Editing a nanobody against a Verrucomicrobiota KH domain-containing protein

The target is a KH domain-containing protein from unclassified Verrucomicrobiota, or possibly one domain of it.

Target sequence: MDTPTPTPVDPREVLQKMLDTLGIQTKVEPYTMDGAPLLHIATADPGRLIGRGGQTLNSLQFLLNRIVQRHNPDAPRIIVDCERYRERQRDDLIKEALQAAEKVRRWGEPVEIGPYSAFDRRTIHRHMERDPELEVVSEEGDEAGSKKMIVRLREKPPA

Starting nanobody: QVQLVESGGGLVQAGGTLKLSCAASGSFFFVYEMAWYRQAPGKQRELVASIDYDGSTNYADSVKGRFTISKDNAENTLYLRMNSLKPEDTAVYYCKATQKSYSSPTNYWGQGTQVTVSS

Predicted complex (target, then binder):
Amino acid sequence: MDTPTPTPVDPREVLQKMLDTLGIQTKVEPYTMDGAPLLHIATADPGRLIGRGGQTLNSLQFLLNRIVQRHNPDAPRIIVDCERYRERQRDDLIKEALQAAEKVRRWGEPVEIGPYSAFDRRTIHRHMERDPELEVVSEEGDEAGSKKMIVRLREKPPA
Amino acid sequence: QVQLVESGGGLVQAGGTLKLSCAASGSFFFVYEMAWYRQAPGKQRELVASIDYDGSTNYADSVKGRFTISKDNAENTLYLRMNSLKPEDTAVYYCKATQKSYSSPTNYWGQGTQVTVSS
Repeated sequence: MDTPTPTPVDPREVLQKMLDTLGIQTKVEPYTMDGAPLLHIATADPGRLIGRGGQTLNSLQFLLNRIVQRHNPDAPRIIVDCERYRERQRDDLIKEALQAAEKVRRWGEPVEIGPYSAFDRRTIHRHMERDPELEVVSEEGDEAGSKKMIVRLREKPPA
Repeated sequence: QVQLVESGGGLVQAGGTLKLSCAASGSFFFVYEMAWYRQAPGKQRELVASIDYDGSTNYADSVKGRFTISKDNAENTLYLRMNSLKPEDTAVYYCKATQKSYSSPTNYWGQGTQVTVSS
């Protein structure tokens, strides 16, 4: 099916319209996090937008990116955050990876961590990608699903 | 992680018009707060105009009604249209982009473009 490319859209405005439909008073502000674009939702009711285990926030992020990438096909993936939930989540993931890395450096044996979502695995990969001694690899499988990761000693230094 | 390149400066007679452009490299232009600054010889660099991510603008009193800041998110370009130019507008004009993060904001500057207004 060959359809014309839709007119480019402003991701901040798209997200604001989605939130207006939910009937929650919000302010959407752009930021970056680890080099990626981020839209932060300020609201008096953050728990509603985050949801259990971040499920609602993840759904908002998925829908936003679907809409934006349809209109802006080369757009980077945009992070949607509320109450700095993504920062806390990232810090917890990095702490877990660093604890695994300490065990690998000390004992030499690979250490399993996770399972993690695709978003969380990308966070860990970026944090570890320039480590001269260690590497992290994801299990094979559906990239969209939760997968475990292995932290281990590098055989060769990174490029 | 943005490079800013100004253009459009030059020599113009008083009362004339110039349009400055600032081309930004990068994939996230929509996240930046953009501004024009200028610096005349012997003076400190001063804000001329700014435009926020939501399109809100702000102008120095000395240029209100004469200058217009605008941007094109599709072309990653910031503009400054300068009308009714005066000799006191002579300066090097700089483009500035501000990137917010959860930590400290990061400022990026262009190299500047010279505007000279003759009497």

All structures and outcomes here are computed rather than measured, with each effect judged by comparing how the predicted interfaces score.

1. The first design changes the binder's CDR1 with S to F at position 27 and F to Q at position 30 (numbered sequentially along the chain). S27 has no consistent partner, while F30 rests against the target's P11, P37 and I78. The pair is expected to hurt, so the starting nanobody remains the running best. The edited binder cannot be placed reliably on the target. A polar amide plausibly suits that nonpolar patch less than a ring does, but either edit could be responsible.

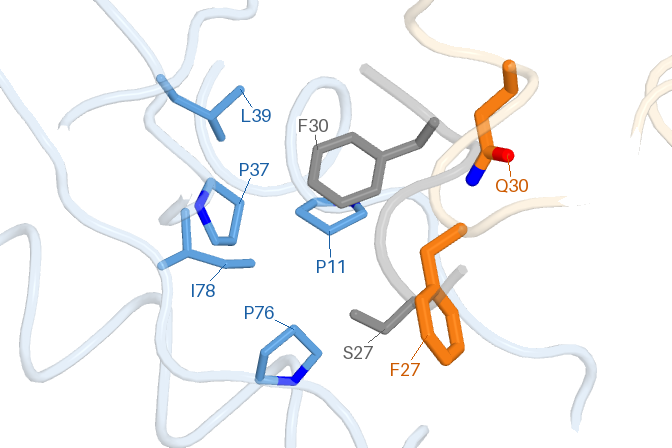
F to Q at position 30 and S to F at position 27, with old side chains in gray, new ones in orange, and target P11, P37, L39, P76 and I78 in blue. Dashes in these pictures mark polar contacts in a single prediction; the text goes by what most predictions agree on, which may be fewer bonds.

2. Next come F to V at position 30 and Y to N at position 102. Binder F30 covers the patch just described. Y102, in CDR3, lies against target Y31, L38, R84 and E87, with a hydrogen bond to D81 and a backbone hydrogen bond to R84. The calculation disfavors this design. Its binding geometry is too uncertain to interpret, though removing two aromatic rings probably sacrifices buried surface.

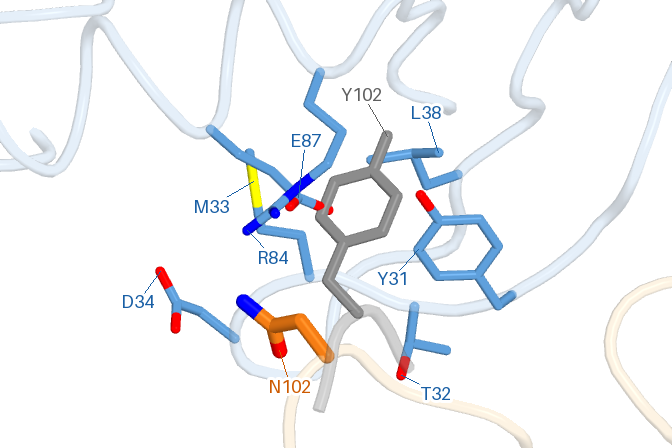
Y to N at position 102, shown with target residues including Y31, L38, R84 and E87.

3. The edit is D to S at position 54, in CDR2, where the aspartate only grazes target R12. This design is superior by the score and becomes the running best. S54 makes no lasting contact with the target. The contacts do not explain the gain, since an aspartate near an arginine would ordinarily look useful.

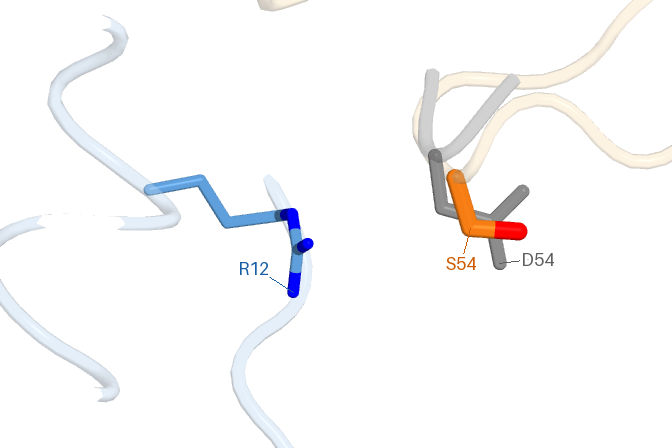
D to S at position 54, beside target R12.

4. With S54 carried forward, this design makes S to T at position 101, a CDR3 residue that brushes target Y31 and T32. The edit is expected to help, and it joins the running best. T101 touches the same pair just as lightly, while the binder's framework residue N73 gains a hydrogen bond to target D10. Threonine's branched side chain favors an extended backbone, so it may steady CDR3 alongside the target strand.

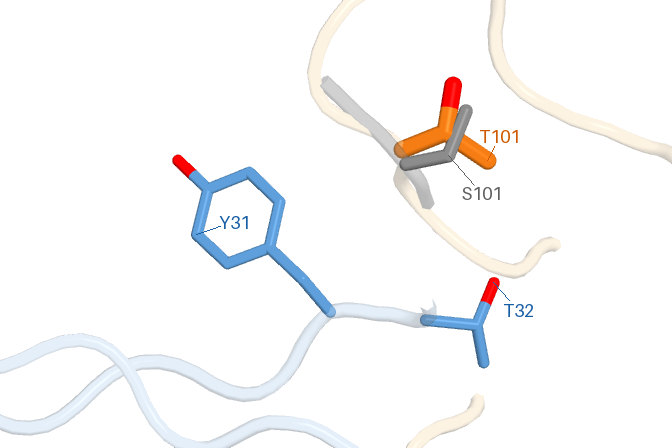
S to T at position 101, next to target Y31 and T32.

5. This design pairs V to T at position 31 with K to V at position 100. Binder V31 sits against target P30 and P37. K100 forms a salt bridge with target E29, leans on Y31 and shares a backbone-to-backbone hydrogen bond with T32. The result is far inferior by the score. T31 retains only P30, and V100 keeps the Y31 contact and backbone pairing but cannot make the salt bridge. Hydrogen bonds from binder Y53 to target E29 and binder Q99 to target T32 also disappear. Both the lost charge pair and the added polarity beside the prolines could contribute.

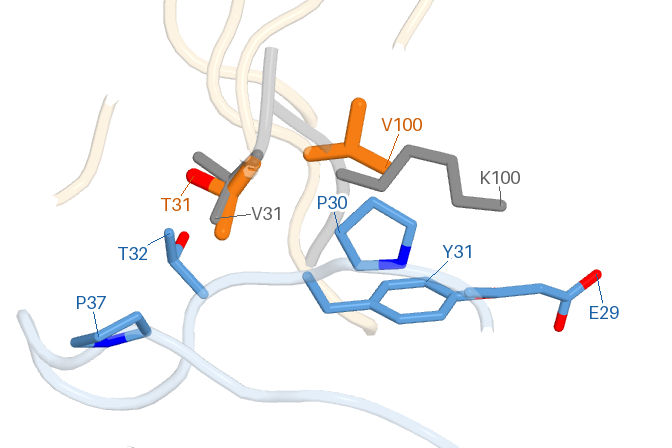
V to T at position 31 and K to V at position 100, with target E29, P30, Y31, T32 and P37.

6. Here the edits are Y to F at position 53 and Y to F at position 102. In the running best, Y53 contacts target R12, E29 and P30 and hydrogen-bonds to E29. Y102 lies among target Y31, L38, H40, R84 and E87, bonding to D81 and R84. The calculation strongly disfavors the pair. Both rings keep their neighbors, apart from E87, but those hydrogen bonds are gone. At least one hydroxyl seems to matter, although this design cannot say which.

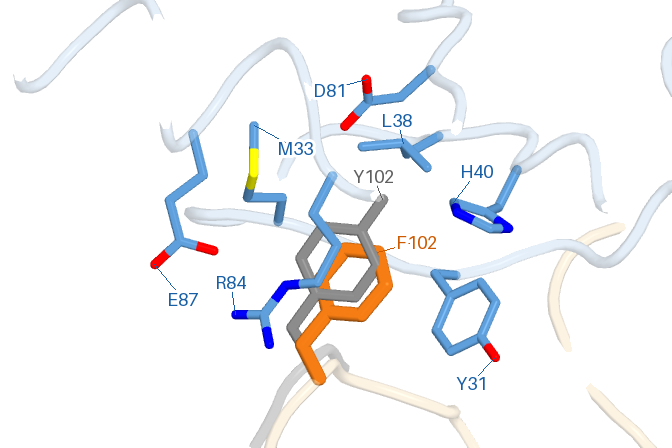
Y to F at position 102, among target Y31, M33, L38, H40, D81, R84 and E87.

7. N to D at position 107 alters a CDR3 residue with no regular target contact. The score is essentially unchanged, and the edit is not kept. D107 finds no partner either, so the added negative charge is probably too far from the target to matter.

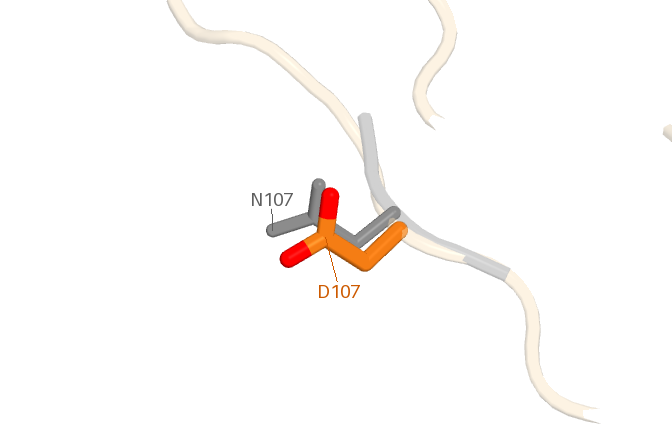
N to D at position 107, with no target residue near enough to draw.

8. This design makes Y to K at position 53, replacing the ring that spans target R12, E29 and P30 and bonds to E29. The edit is expected to hurt considerably. No dependable arrangement of the complex emerges, so any explanation is tentative. Lysine could in principle pair with E29, but it offers P30 no flat face and would bring positive charge near R12.

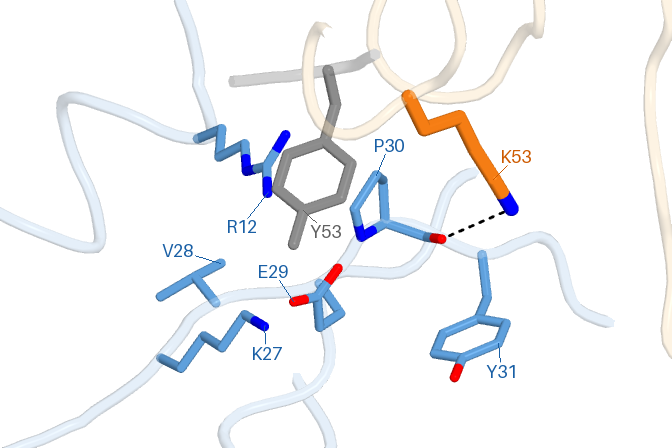
Y to K at position 53, with nearby target residues including R12, E29 and P30.

9. F to A at position 30 is tested alone. In the running best, this phenylalanine nestles among target P11, P37, L39 and I78. By the score, the alanine design is much inferior. A30 touches only target D10, and three binder residues lose hydrogen bonds: Y53 to target E29, N73 to D10 and Q99 to T32. The ring appears to be a hydrophobic anchor that also positions the other loops, which fits the earlier designs carrying glutamine or valine here.

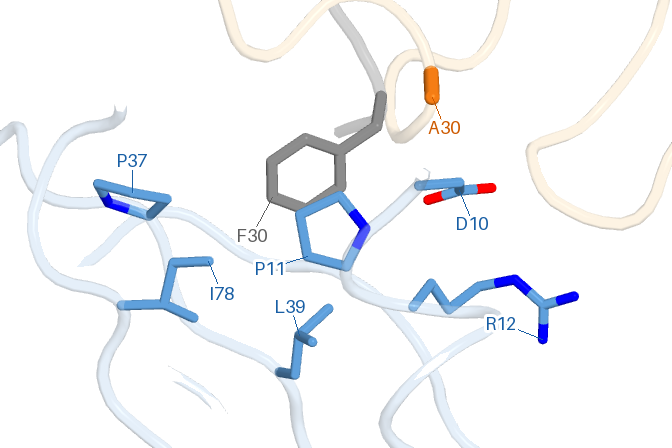
F to A at position 30, with target D10, P11, R12, P37, L39 and I78.

10. The next edit is Y to L at position 102, where tyrosine reaches target Y31, L38, H40, R84 and E87 and bonds to D81. Leucine is heavily disfavored by the calculation. It keeps only Y31, and a new contact between binder F30 and target P30 does not make up the difference. Together with the asparagine and phenylalanine designs, this suggests that the site rewards both a long aromatic side chain and a polar tip.

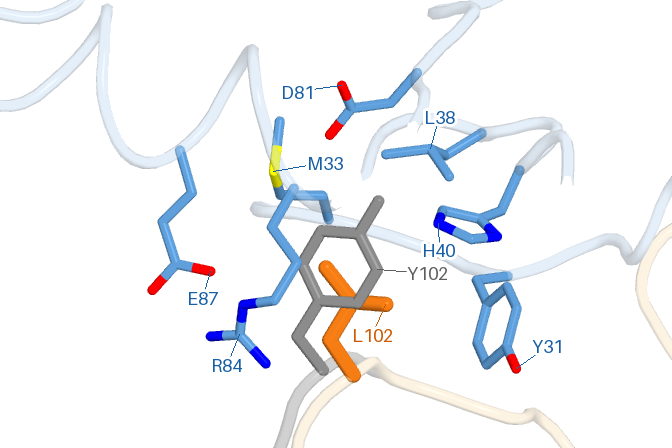
Y to L at position 102, with target residues including Y31, L38, H40, D81 and R84.

11. F to L at position 28 comes with P to R at position 105. Binder F28 lies against target A36, P37 and P76, whereas P105 has no stable contact. The calculation favors this design, and both edits enter the running best. L28 touches only P37, and R105 has no steady partner. Elsewhere, binder V31 gains target Y31 and binder Y102 gains target M33. However, binder Y53 loses its hydrogen bond to target E29, and binder E33 moves close to that same negative charge. A small reseating of the loops may explain the net gain, but neither edit can be credited alone.

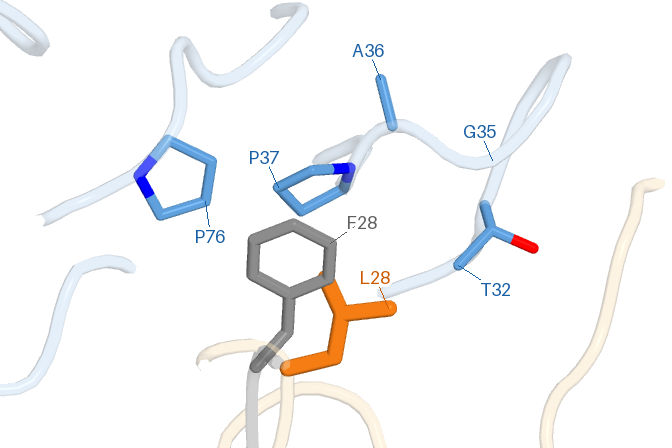
F to L at position 28, near target T32, G35, A36, P37 and P76.

12. L to Y at position 28 follows, replacing a leucine whose only partner is target P37. The calculation shows no real preference, so L28 stays. Y28 keeps P37, reaches P76 and hydrogen-bonds to the backbone of target G35. Meanwhile binder S27 loses target P76, and binder V31 loses target Y31, so the gains and losses may simply cancel.

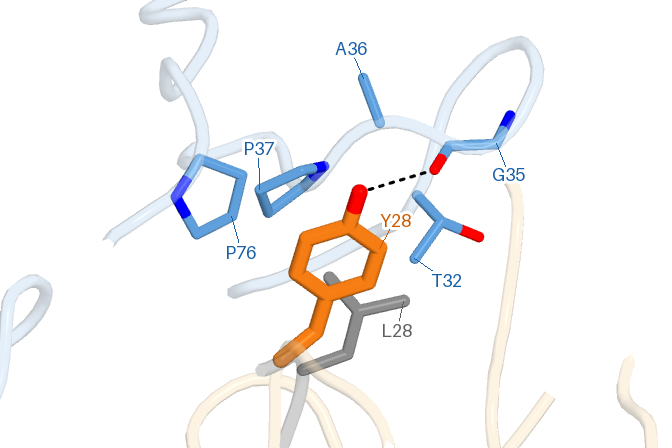
L to Y at position 28, near target T32, G35, A36, P37 and P76.

13. This design combines S to L at position 27 with Y to V at position 53. Binder S27 now touches target P76, and Y53 still covers target R12, E29 and P30. The combination is expected to hurt a great deal. L27 contacts target A75 instead, V53 reaches only P30, and binder N73 settles against target D10. Valine is probably too short to replace the ring, though the edit at position 27 may share the blame.

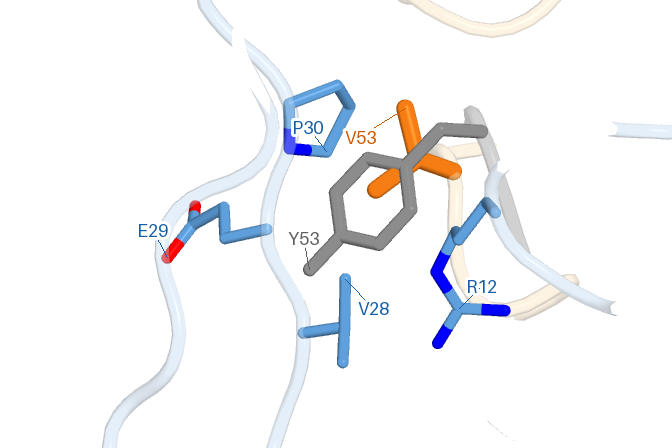
Y to V at position 53, facing target R12, V28, E29 and P30.

14. Q to N at position 99 shortens a CDR3 side chain that touches target T32 and hydrogen-bonds to it. The design is about level with the running best by the score, and Q99 is retained. N99 preserves both interactions, suggesting that either amide can serve. Binder K100 loses one backbone hydrogen bond to T32, perhaps offset by binder E33 no longer sitting close to target E29.

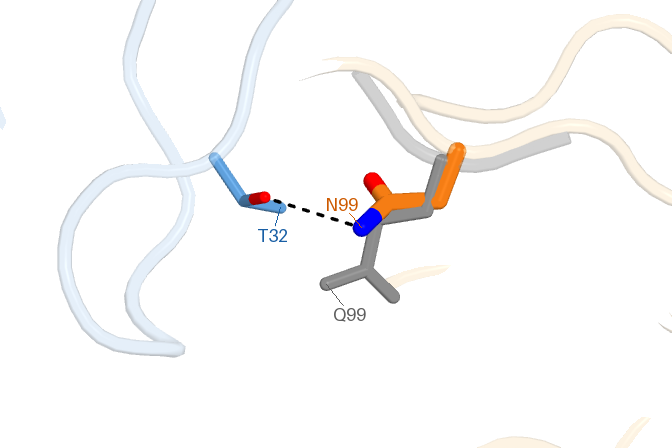
Q to N at position 99, beside target T32.

15. Y to F at position 53 is made on its own. The tyrosine contacts target R12, E29 and P30, now without a hydrogen bond. The edit is expected neither to help nor to hurt, and Y53 stays. F53 keeps the same partners, so the ring seems to do the work here. This points toward the Y102 hydroxyl as the costly loss in design 6, with the caveat that Y53 still bonded to E29 in that background.

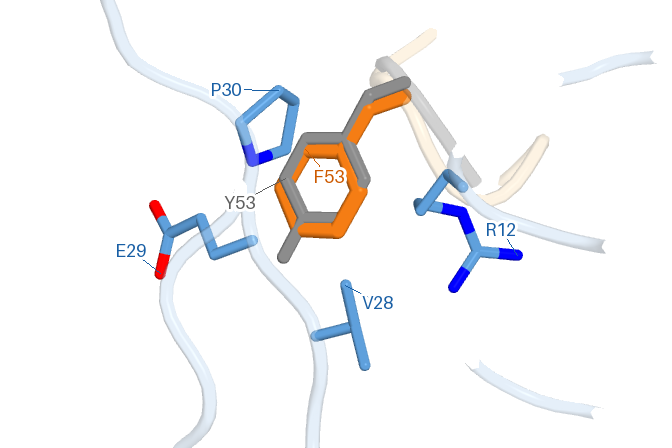
Y to F at position 53, facing target R12, V28, E29 and P30.

The overall best is design 11, which is far superior to the start by the score and has a confidently predicted interface. It carries F to L at position 28, D to S at position 54, S to T at position 101 and P to R at position 105.

Final nanobody: QVQLVESGGGLVQAGGTLKLSCAASGSLFFVYEMAWYRQAPGKQRELVASIDYSGSTNYADSVKGRFTISKDNAENTLYLRMNSLKPEDTAVYYCKATQKTYSSRTNYWGQGTQVTVSS

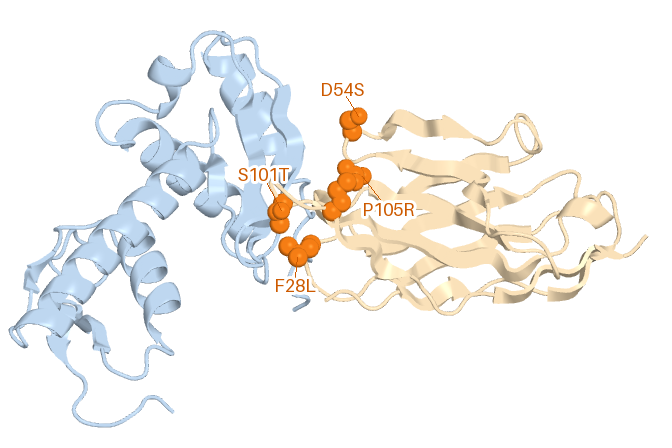
The whole final complex, with the target in pale blue, the binder in pale orange and side chains that differ from the start as orange spheres.

For this target, the predictions favor a binder built around three aromatic residues. Position 30 does best with phenylalanine against the target's nonpolar P11, P37, L39 and I78. Position 53 wants a ring across target R12, E29 and P30, with tyrosine or phenylalanine acceptable in the final background. Position 102 favors tyrosine, which fits among target Y31, M33, L38, H40, R84 and E87 while hydrogen-bonding to D81.

Along the target strand from E29 to T32, the favored design has an amide at binder position 99, lysine at 100 for the salt bridge, threonine at 101 and valine at 31, although positions 31 and 100 are only tested together. At the edges, serine is preferred to aspartate at 54, leucine and tyrosine do about equally well at 28, and R105 is supported only in company with the edit at 28. The predictions argue against small or nonaromatic replacements at 30, 53 and 102 and, less directly, against removing the Y102 hydroxyl or the K100 charge.